The target is a DUF5615 family PIN-like protein from the Terrabacteria group, or possibly one domain of it: MRFLVDEHIPLAVTRQLQRRYPQQVDVVRVVEVGLKGAADPAVLAWAAEQNRILITRDKATITRFAYERVAQGLAMPGVITLTRQLAILQELALIVECGVPEDLRGAVYFIP

The starting binder is a nanobody: EVQLVESGGGLVQAGGSLRLSCVASGIDISDNSMAWYRQPPGNERDWVATILLNGTKYADSVKGRFTVSRDNAKNTLYLQMNSLEPEDTATYYCWDVDNEIWGQGTLVTVSS

A model of the two together, with the target as the first chain:
Amino acid sequence: MRFLVDEHIPLAVTRQLQRRYPQQVDVVRVVEVGLKGAADPAVLAWAAEQNRILITRDKATITRFAYERVAQGLAMPGVITLTRQLAILQELALIVECGVPEDLRGAVYFIP
Amino acid sequence: EVQLVESGGGLVQAGGSLRLSCVASGIDISDNSMAWYRQPPGNERDWVATILLNGTKYADSVKGRFTVSRDNAKNTLYLQMNSLEPEDTATYYCWDVDNEIWGQGTLVTVSS
């Protein structure tokens, strides 16, 4: 699974996910690819170009822009939104272990 | 005290090559995400390249011409710039993405 991670996700979570699944997971952060402070549509467009699932915190506007891309027939590899501070790594680990990229394509997956 | 110091900038003819260095002190950059940015005269700072623990990323404008690398024994980040164009004229900055530390910059001028 290929992820693009929002700057609001703790660095430690990103590092631990990559270290646990070095063969299954390829993670980059928005700040690592010149997208720090970029608008949601630009982040989604970059994620789509790179075939990456966006991991972000509870952002209602990102969800609207993600589904606008789908409605326009544009690529949208998937969005995972996280609202809780706890167990972020554990929830992402379950998605990596149990999911496939096709399950997330064109969808916003919400982790409460 | 943590410090990043860039060097290797200068004047070069179009089509030429230049190698920039960024020496880190006070931190070990071996496992960090490290980036190069550039700021053309009178313009905003643009992302150039990032070296991750497990790979490299490039802006489209430099892909195939620039190579980011590091020497962990020397605690040094490099940017090899080939096929330079006048549009590559900028002050180049080293950035430790993980610690959010900028270098002071080194000026590159590409003449026609």
């Amino acid at each position: 699974m290929r992820f693009l991670v929002d700057e609001h996700i703790p660095l430690a979570v990103t590092r631990q996910l990559q270290r646990r699944y070095p063969q299954q997971v390829d993670v980059v952060r928005v700040v690592e690819v010149g997208l720090k402070g970029a608008a949601d549509p630009a982040v989604l467009a970059w994620a789509a170009e790179q075939n990456r699932i966006l991991i972000t915190r509870d952002k209602a506007t990102i969800t609207r822009f993600a589904y606008e891309r789908v409605a326009q027939g544009l690529a949208m590899p998937g969005v995972i939104t996280l609202t809780r501070q706890l167990a972020i790594l554990q929830e992402l680990a379950l998605i990596v272990e149990c999911g496939v990229p096709e399950d997330l394509r064109g969808a916003v997956y919400f982790i409460p | 005290e943590v410090q990043l110091v860039e060097s290797g900038g200068g004047l070069v003819q179009a089509g030429g090559s230049l190698r920039l260095s960024c020496v880190a002190s006070g931190i070990d950059i071996s496992d960090n995400s490290m980036a190069w940015y550039r700021q053309p005269p009178g313009n905003e700072r643009d992302w150039v390249a990032t070296i991750l623990l497990n790979g490299t990323k490039y802006a489209d404008s430099v892909k195939g011409r620039f190579t980011v690398s590091r020497d962990n024994a020397k605690n040094t980040l490099y940017l090899q710039m080939n096929s330079l164009e006048p549009e590559d004229t900028a002050t180049y900055y080293c950035w430790d993405v993980d610690n959010e530390i900028w270098g002071q910059g080194t000026l590159v001028t590409v003449s026609s």

Numbering runs sequentially along each chain, without an antibody scheme. Every structure and binding effect here is inferred by computation, and none has been observed.

The site includes a target strand from Asp26 to Arg29, helical Val31 and Glu32, and a loop bearing Val33, Gly34 and Lys36. Leu11, Arg15 and Gln18 contribute further helical surface. The starting nanobody surrounds the target's Glu32 with Ser33 from CDR1, Thr50 and Leu52 from CDR2, and Val97 from CDR3.

## Mutant 1: Leu52Gln and Lys57Gln

Together, Leu52Gln and Lys57Gln in CDR2 score above the starting design. Leucine only rests against the target's Glu32, whereas glutamine also hydrogen-bonds to it and to the Val27 backbone. Gln57 removes a positive charge near the target's Arg52 and packs against Val28 as well as Val33. Elsewhere, the binder's Trp47 gains a hydrogen bond to the Glu32 backbone, and its Glu100 a salt bridge to Lys36. Either mutation could be responsible, and both are carried forward.

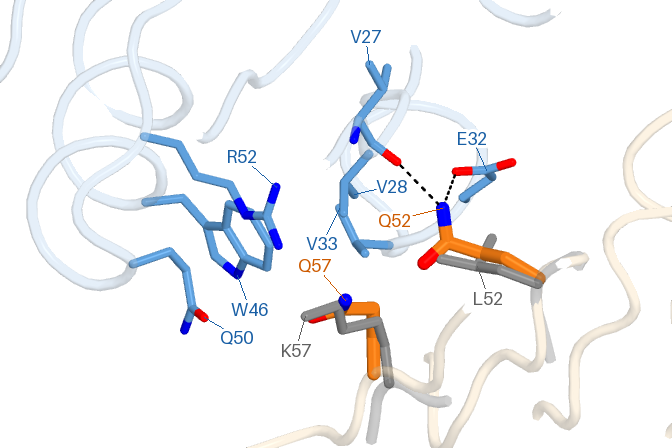
Leu52Gln and Lys57Gln near the target's Val27, Val28, Glu32, Val33 and Arg52, with old side chains gray, new ones orange and target residues blue. These views use one predicted model apiece and draw its polar contacts as dashes; the description keeps to bonds found in a majority of the models.

## Mutant 2: Asn54His

Asn54His, also in CDR2, comes out ahead in the prediction. Asparagine merely grazes the target's Gln18. Histidine packs against it and hydrogen-bonds to Gln18, Asp26 and the Val27 backbone, so the larger polar ring seems to span a gap that asparagine leaves open. His54 joins the running best.

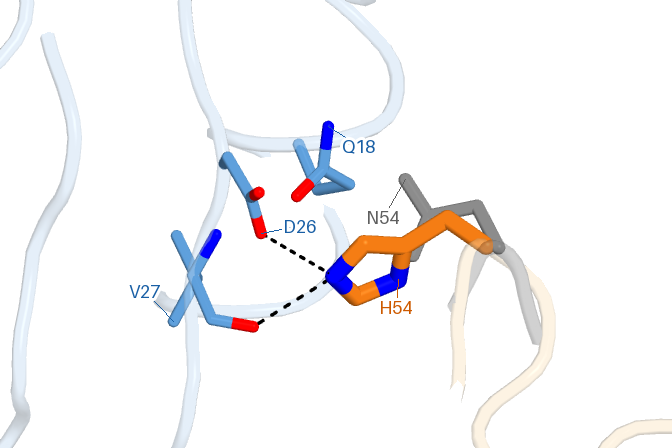
Asn54His with the target's Gln18, Asp26 and Val27.

## Mutant 3: Thr50Ser

Thr50Ser scores below the running best. Serine keeps the hydrogen bond to the target's Glu32 backbone but, lacking threonine's methyl group, no longer packs against that residue. The binder's Gln52 also loses its bond to Val27, and Asp98 its contact with Leu11. The methyl probably helps seat the interface.

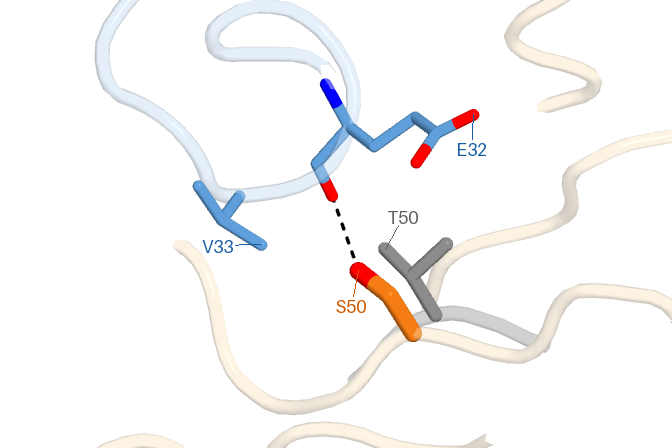
Thr50Ser beside the target's Glu32 and Val33.

## Mutant 4: Asn32Tyr and Thr50Ile

Combining Asn32Tyr in CDR1 with Thr50Ile is predicted to be severely damaging. No reliable binding arrangement emerges, so the new contacts are unknown. Isoleucine lacks the hydroxyl suited to bonding with the target's Glu32 backbone, while tyrosine adds bulk where asparagine only brushes Arg15.

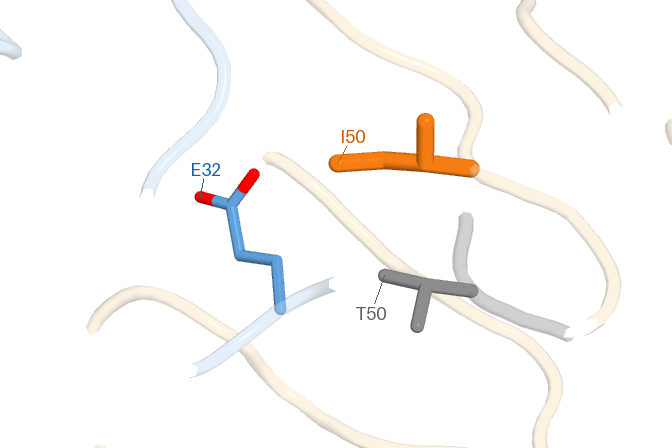
Thr50Ile next to the target's Glu32.

## Mutant 5: Thr50Arg and His54Asn

With Thr50Arg and His54Asn, the nanobody falls far behind in the prediction, and its placement becomes uncertain. The return to asparagine presumably surrenders histidine's bonds around the target's Gln18. Earlier designs dock with Asn54, however, which casts suspicion on fitting a long arginine into threonine's place against Glu32.

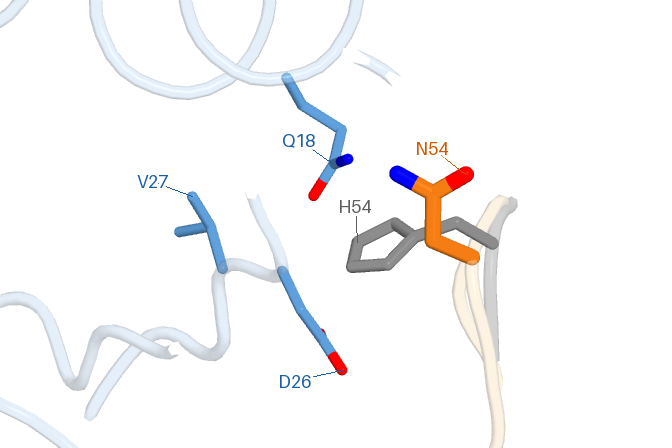
His54Asn overlaid on the earlier pose, with the target's Gln18, Asp26 and Val27.

## Mutant 6: Thr50Pro and Asp98Glu

Thr50Pro paired with Asp98Glu in CDR3 is computed to be highly unfavorable, yielding no dependable model of the complex. Proline removes a hydroxyl and restricts the backbone. Glutamate keeps the charge that pairs with the target's Arg15 and Arg29 but holds it farther out. Their effects cannot be separated.

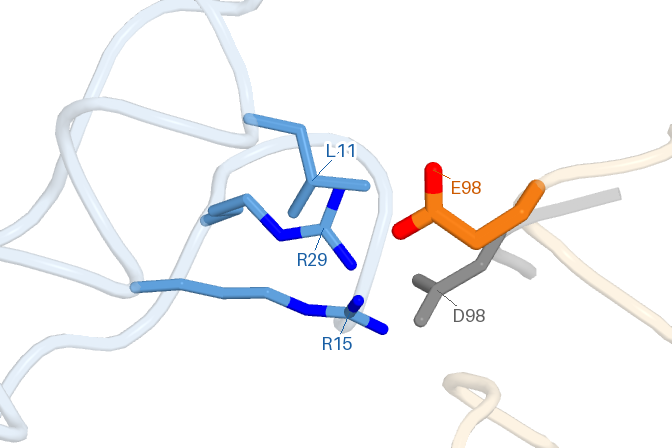
Asp98Glu overlaid on the earlier pose, with the target's Leu11, Arg15 and Arg29.

## Mutant 7: Asp98Ile

On its own, Asp98Ile underperforms badly in silico. Isoleucine still touches the target's Leu11, but the salt bridges to Arg15 and Arg29 disappear. Those charge pairs appear to be worth much more than any relief from removing an acid near the target's Glu32.

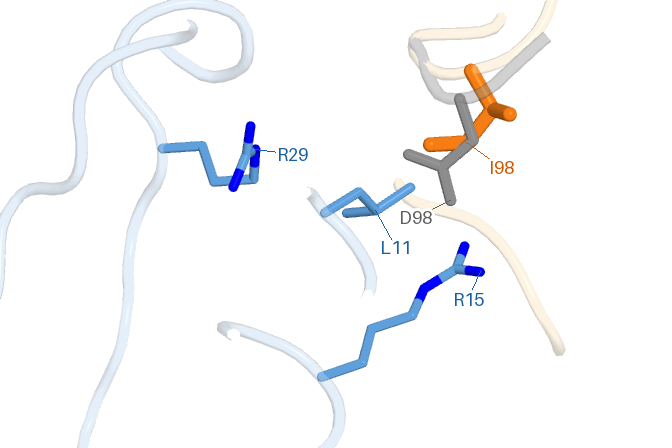
Asp98Ile among the target's Leu11, Arg15 and Arg29.

## Mutant 8: Gln52Glu

Gln52Glu scores far below the running best and cannot be placed on the target with confidence. The shape hardly changes, but glutamate cannot donate the hydrogen bonds that glutamine can offer the target's Val27 backbone and Glu32. Its negative charge probably repels Glu32 too.

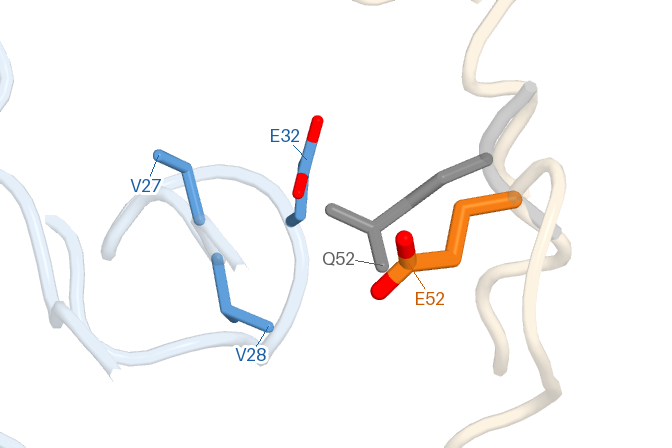
Gln52Glu facing the target's Val27, Val28 and Glu32.

## Mutant 9: Asp31Arg and Asn32Ile

The CDR1 pair Asp31Arg and Asn32Ile is predicted to be tolerated, about level with the running best. The backbone hydrogen bond from position 31 to the target's Arg15 is lost, and both new side chains only skim that arginine. This edge of the interface seems to have some latitude. With no clear gain, neither mutation is kept.

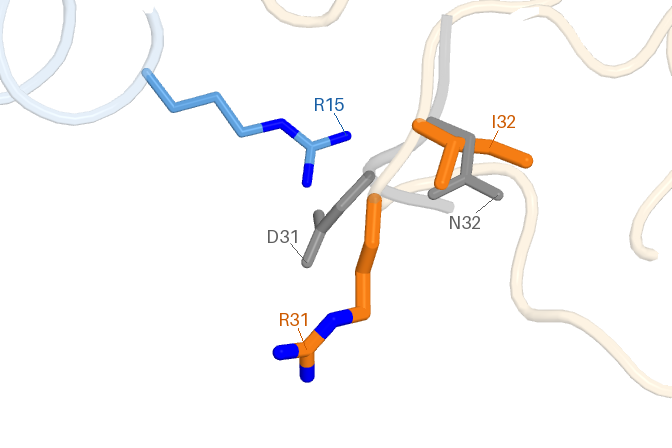
Asp31Arg and Asn32Ile near the target's Arg15.

## Mutant 10: Asn32Gly and Ser33Arg

Asn32Gly with Ser33Arg is computed to be strongly unfavorable, leaving the docking unresolved. The small Ser33 packs against and hydrogen-bonds to the target's Glu32. Arginine complements that charge but may be too large for the space, and glycine may loosen the loop.

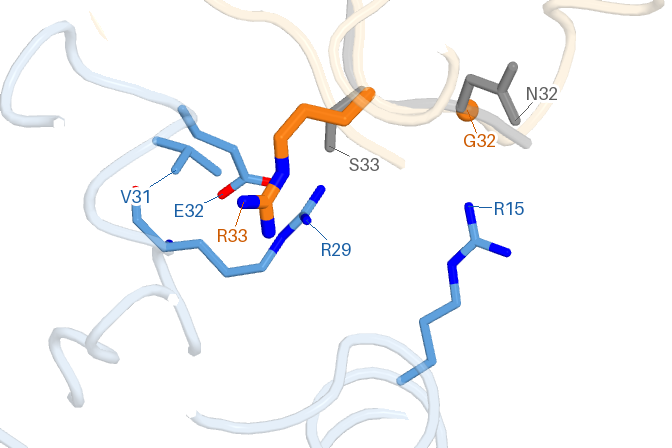
Asn32Gly and Ser33Arg overlaid on the earlier pose, with the target's Arg15, Arg29, Val31 and Glu32.

## Mutant 11: Asn32Ala

Asn32Ala alone comes out behind in the prediction. The faint contact with the target's Arg15 goes, and the binder's Asp98 slips away from Leu11. So light a contact hardly explains the drop, though alanine may be too small to support the neighboring loops.

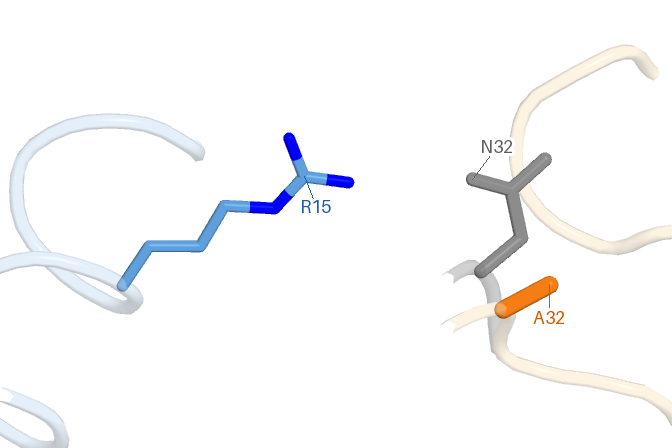
Asn32Ala beside the target's Arg15.

## Mutant 12: Val97Ser

Val97Ser in CDR3 is predicted to be very damaging. Serine makes new hydrogen bonds to the target's Arg29 and Glu32 but gives up valine's packing against Val31. The binder's Ser33 and Gln52 lose their bonds to Glu32, and Thr50 its packing there, while other contacts form with Asp26 and the Val31 backbone. The added polar contacts apparently cannot replace a snug hydrophobic fit.

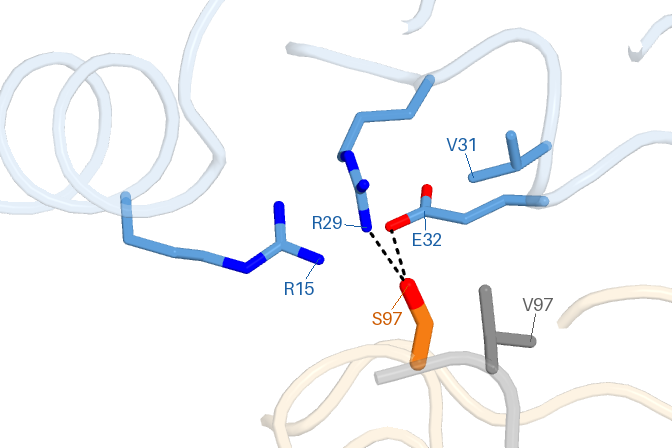
Val97Ser among the target's Arg15, Arg29, Val31 and Glu32.

## Mutant 13: Thr50Tyr and Asp98Val

The combination of Thr50Tyr and Asp98Val underperforms heavily in silico, with no trustworthy pose. Valine cannot form salt bridges with the target's Arg15 and Arg29, echoing Asp98Ile, and tyrosine may crowd Glu32.

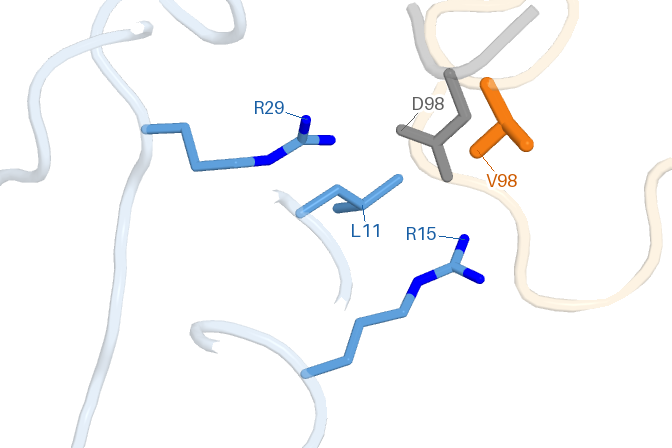
Asp98Val overlaid on the earlier pose, with the target's Leu11, Arg15 and Arg29.

## Mutant 14: Leu53Ser and Trp95Asn

Leu53Ser in CDR2 and Trp95Asn in CDR3 are jointly predicted to be advantageous. Neither position holds a steady contact before or after, although Trp95 does touch the target's Val31 in the starting design. The one gain is a hydrogen bond from the binder's Asn32 to Arg15. The loops may settle differently, but the contacts offer little explanation. Both mutations enter the running best.

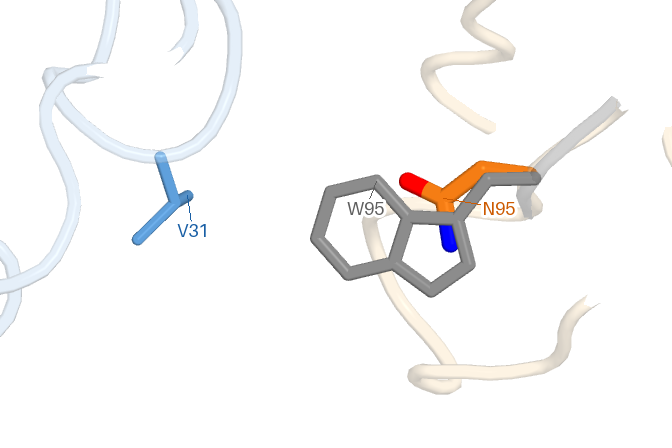
Trp95Asn near the target's Val31.

## Mutant 15: Gln52Arg and Val97Ile

Gln52Arg plus Val97Ile scores below the new running best. Isoleucine preserves the packing against the target's Val31 and Glu32. Arginine gains a salt bridge to Asp26, but drops the hydrogen bond to Glu32 and sits near the target's own Arg52. The binder's His54 also loses its bonds to Gln18 and Val27, suggesting that the new charge pair comes at a neighbor's expense.

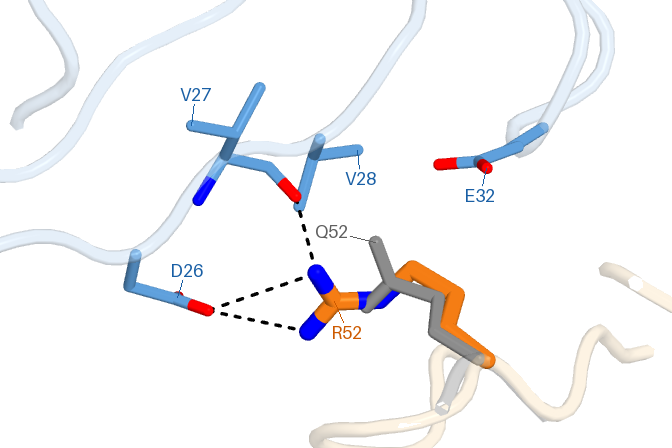
Gln52Arg with the target's Asp26, Val27, Val28 and Glu32.

## Mutant 16: Ser33Gly and Asp98Ser

Introducing Ser33Gly and Asp98Ser puts the design far behind in the prediction, and no convincing complex forms. Glycine removes the hydroxyl that meets the target's Glu32, and serine removes the charge that meets Arg15 and Arg29. Either loss could matter.

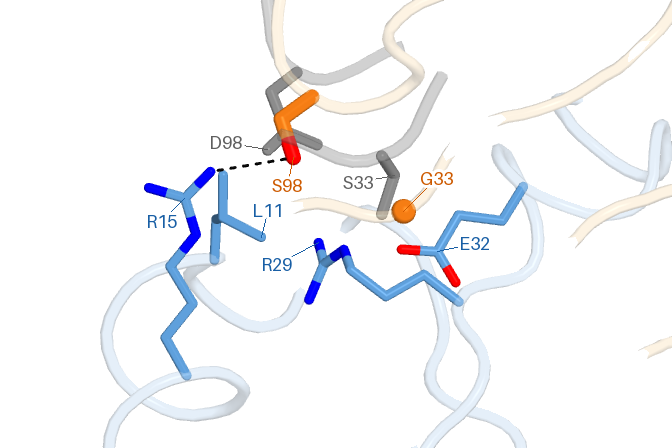
Ser33Gly and Asp98Ser with the target's Leu11, Arg15, Arg29 and Glu32.

## Mutant 17: Asn32Val and Val97Thr

Asn32Val together with Val97Thr is computed to be unfavorable. Valine at 32 cannot maintain the hydrogen bond to the target's Arg15. Threonine at 97, although shaped like valine, retains contact with Glu32 but not Val31, consistent with that patch preferring a nonpolar partner.

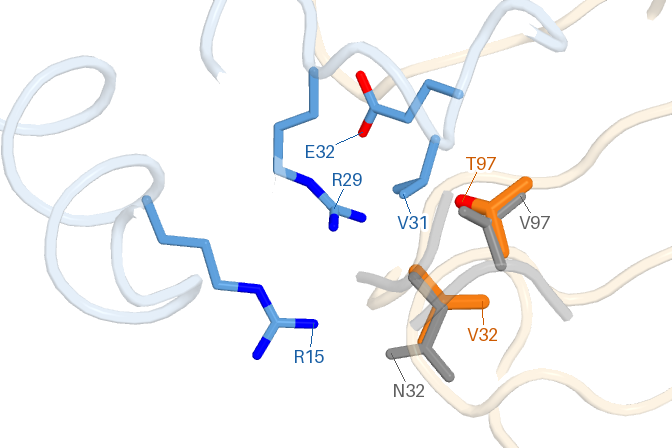
Asn32Val and Val97Thr with the target's Arg15, Arg29, Val31 and Glu32.

## Mutant 18: Asn32His and Val97Asn

The mutant carrying Asn32His and Val97Asn scores far below the running best. Histidine makes only glancing contact with the target's Arg15, replacing a hydrogen bond. Once again a polar residue at 97 leaves Val31, and the binder's Gln52 stops packing against Glu32. The pattern resembles Val97Ser, though both mutations may contribute.

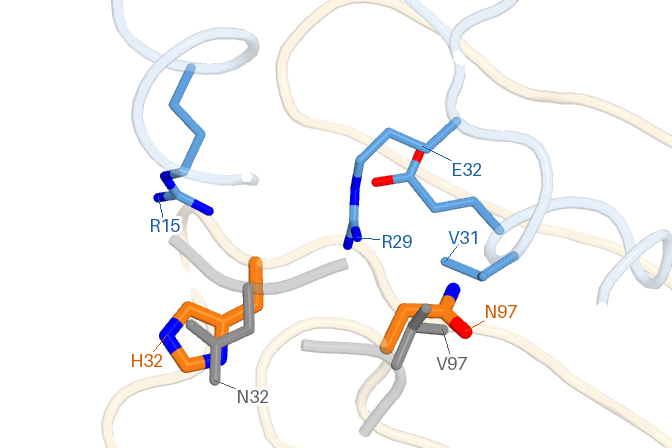
Asn32His and Val97Asn with the target's Arg15, Arg29, Val31 and Glu32.

## Mutant 19: Ser33Val and Gln57Leu

Ser33Val with Gln57Leu underperforms in silico. Leucine covers the target's Val28 and Val33 much as glutamine does. The binder's new valine touches Glu32 without hydrogen-bonding to it, and the bond from Asn32 to the target's Arg15 disappears. These lost polar contacts are a plausible cause.

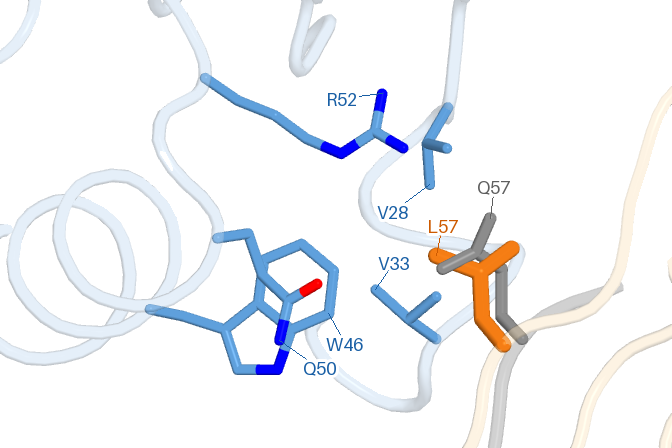
Gln57Leu near the target's Val28, Val33, Trp46, Gln50 and Arg52.

## The resulting design

The overall best is mutant 14, which carries Leu52Gln, Leu53Ser, Asn54His, Lys57Gln and Trp95Asn. It scores far above the start, with a confidently predicted interface: EVQLVESGGGLVQAGGSLRLSCVASGIDISDNSMAWYRQPPGNERDWVATIQSHGTQYADSVKGRFTVSRDNAKNTLYLQMNSLEPEDTATYYCNDVDNEIWGQGTLVTVSS

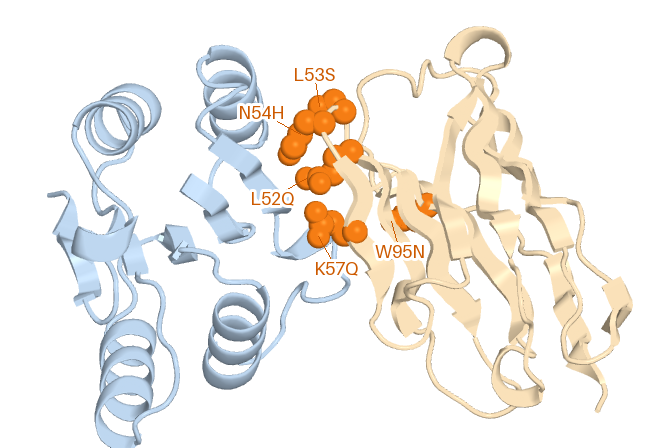
The final complex, with the target pale blue, the binder pale orange and side chains that differ from the start as orange spheres.

## What this target wants

The predictions favor a close, uncharged fit around the target's Glu32. The binder supplies small hydroxyl-bearing residues at 33 and 50, with threonine preferred over serine at 50, and a glutamine at 52 that also reaches the Val27 backbone. Framework Trp47 adds a backbone hydrogen bond and covers the target's Val33 and Gly34.

Around that center, the models favor Asp98 against the target's Arg15 and Arg29, nonpolar Val97 against Val31, and His54 reaching Gln18 and Val27. Neutral Gln57 near the target's Arg52 and Asn32 bonding to Arg15 also appear suitable, on less direct evidence.

The clearest things to avoid, by these predictions, are an acid at binder position 52, loss of the charge at 98 and a polar side chain at 97. Bulky replacements at 33 or 50 also look risky, although they appear only alongside other mutations. A new hydrogen bond or salt bridge is not expected to help if it displaces the contacts already holding the site.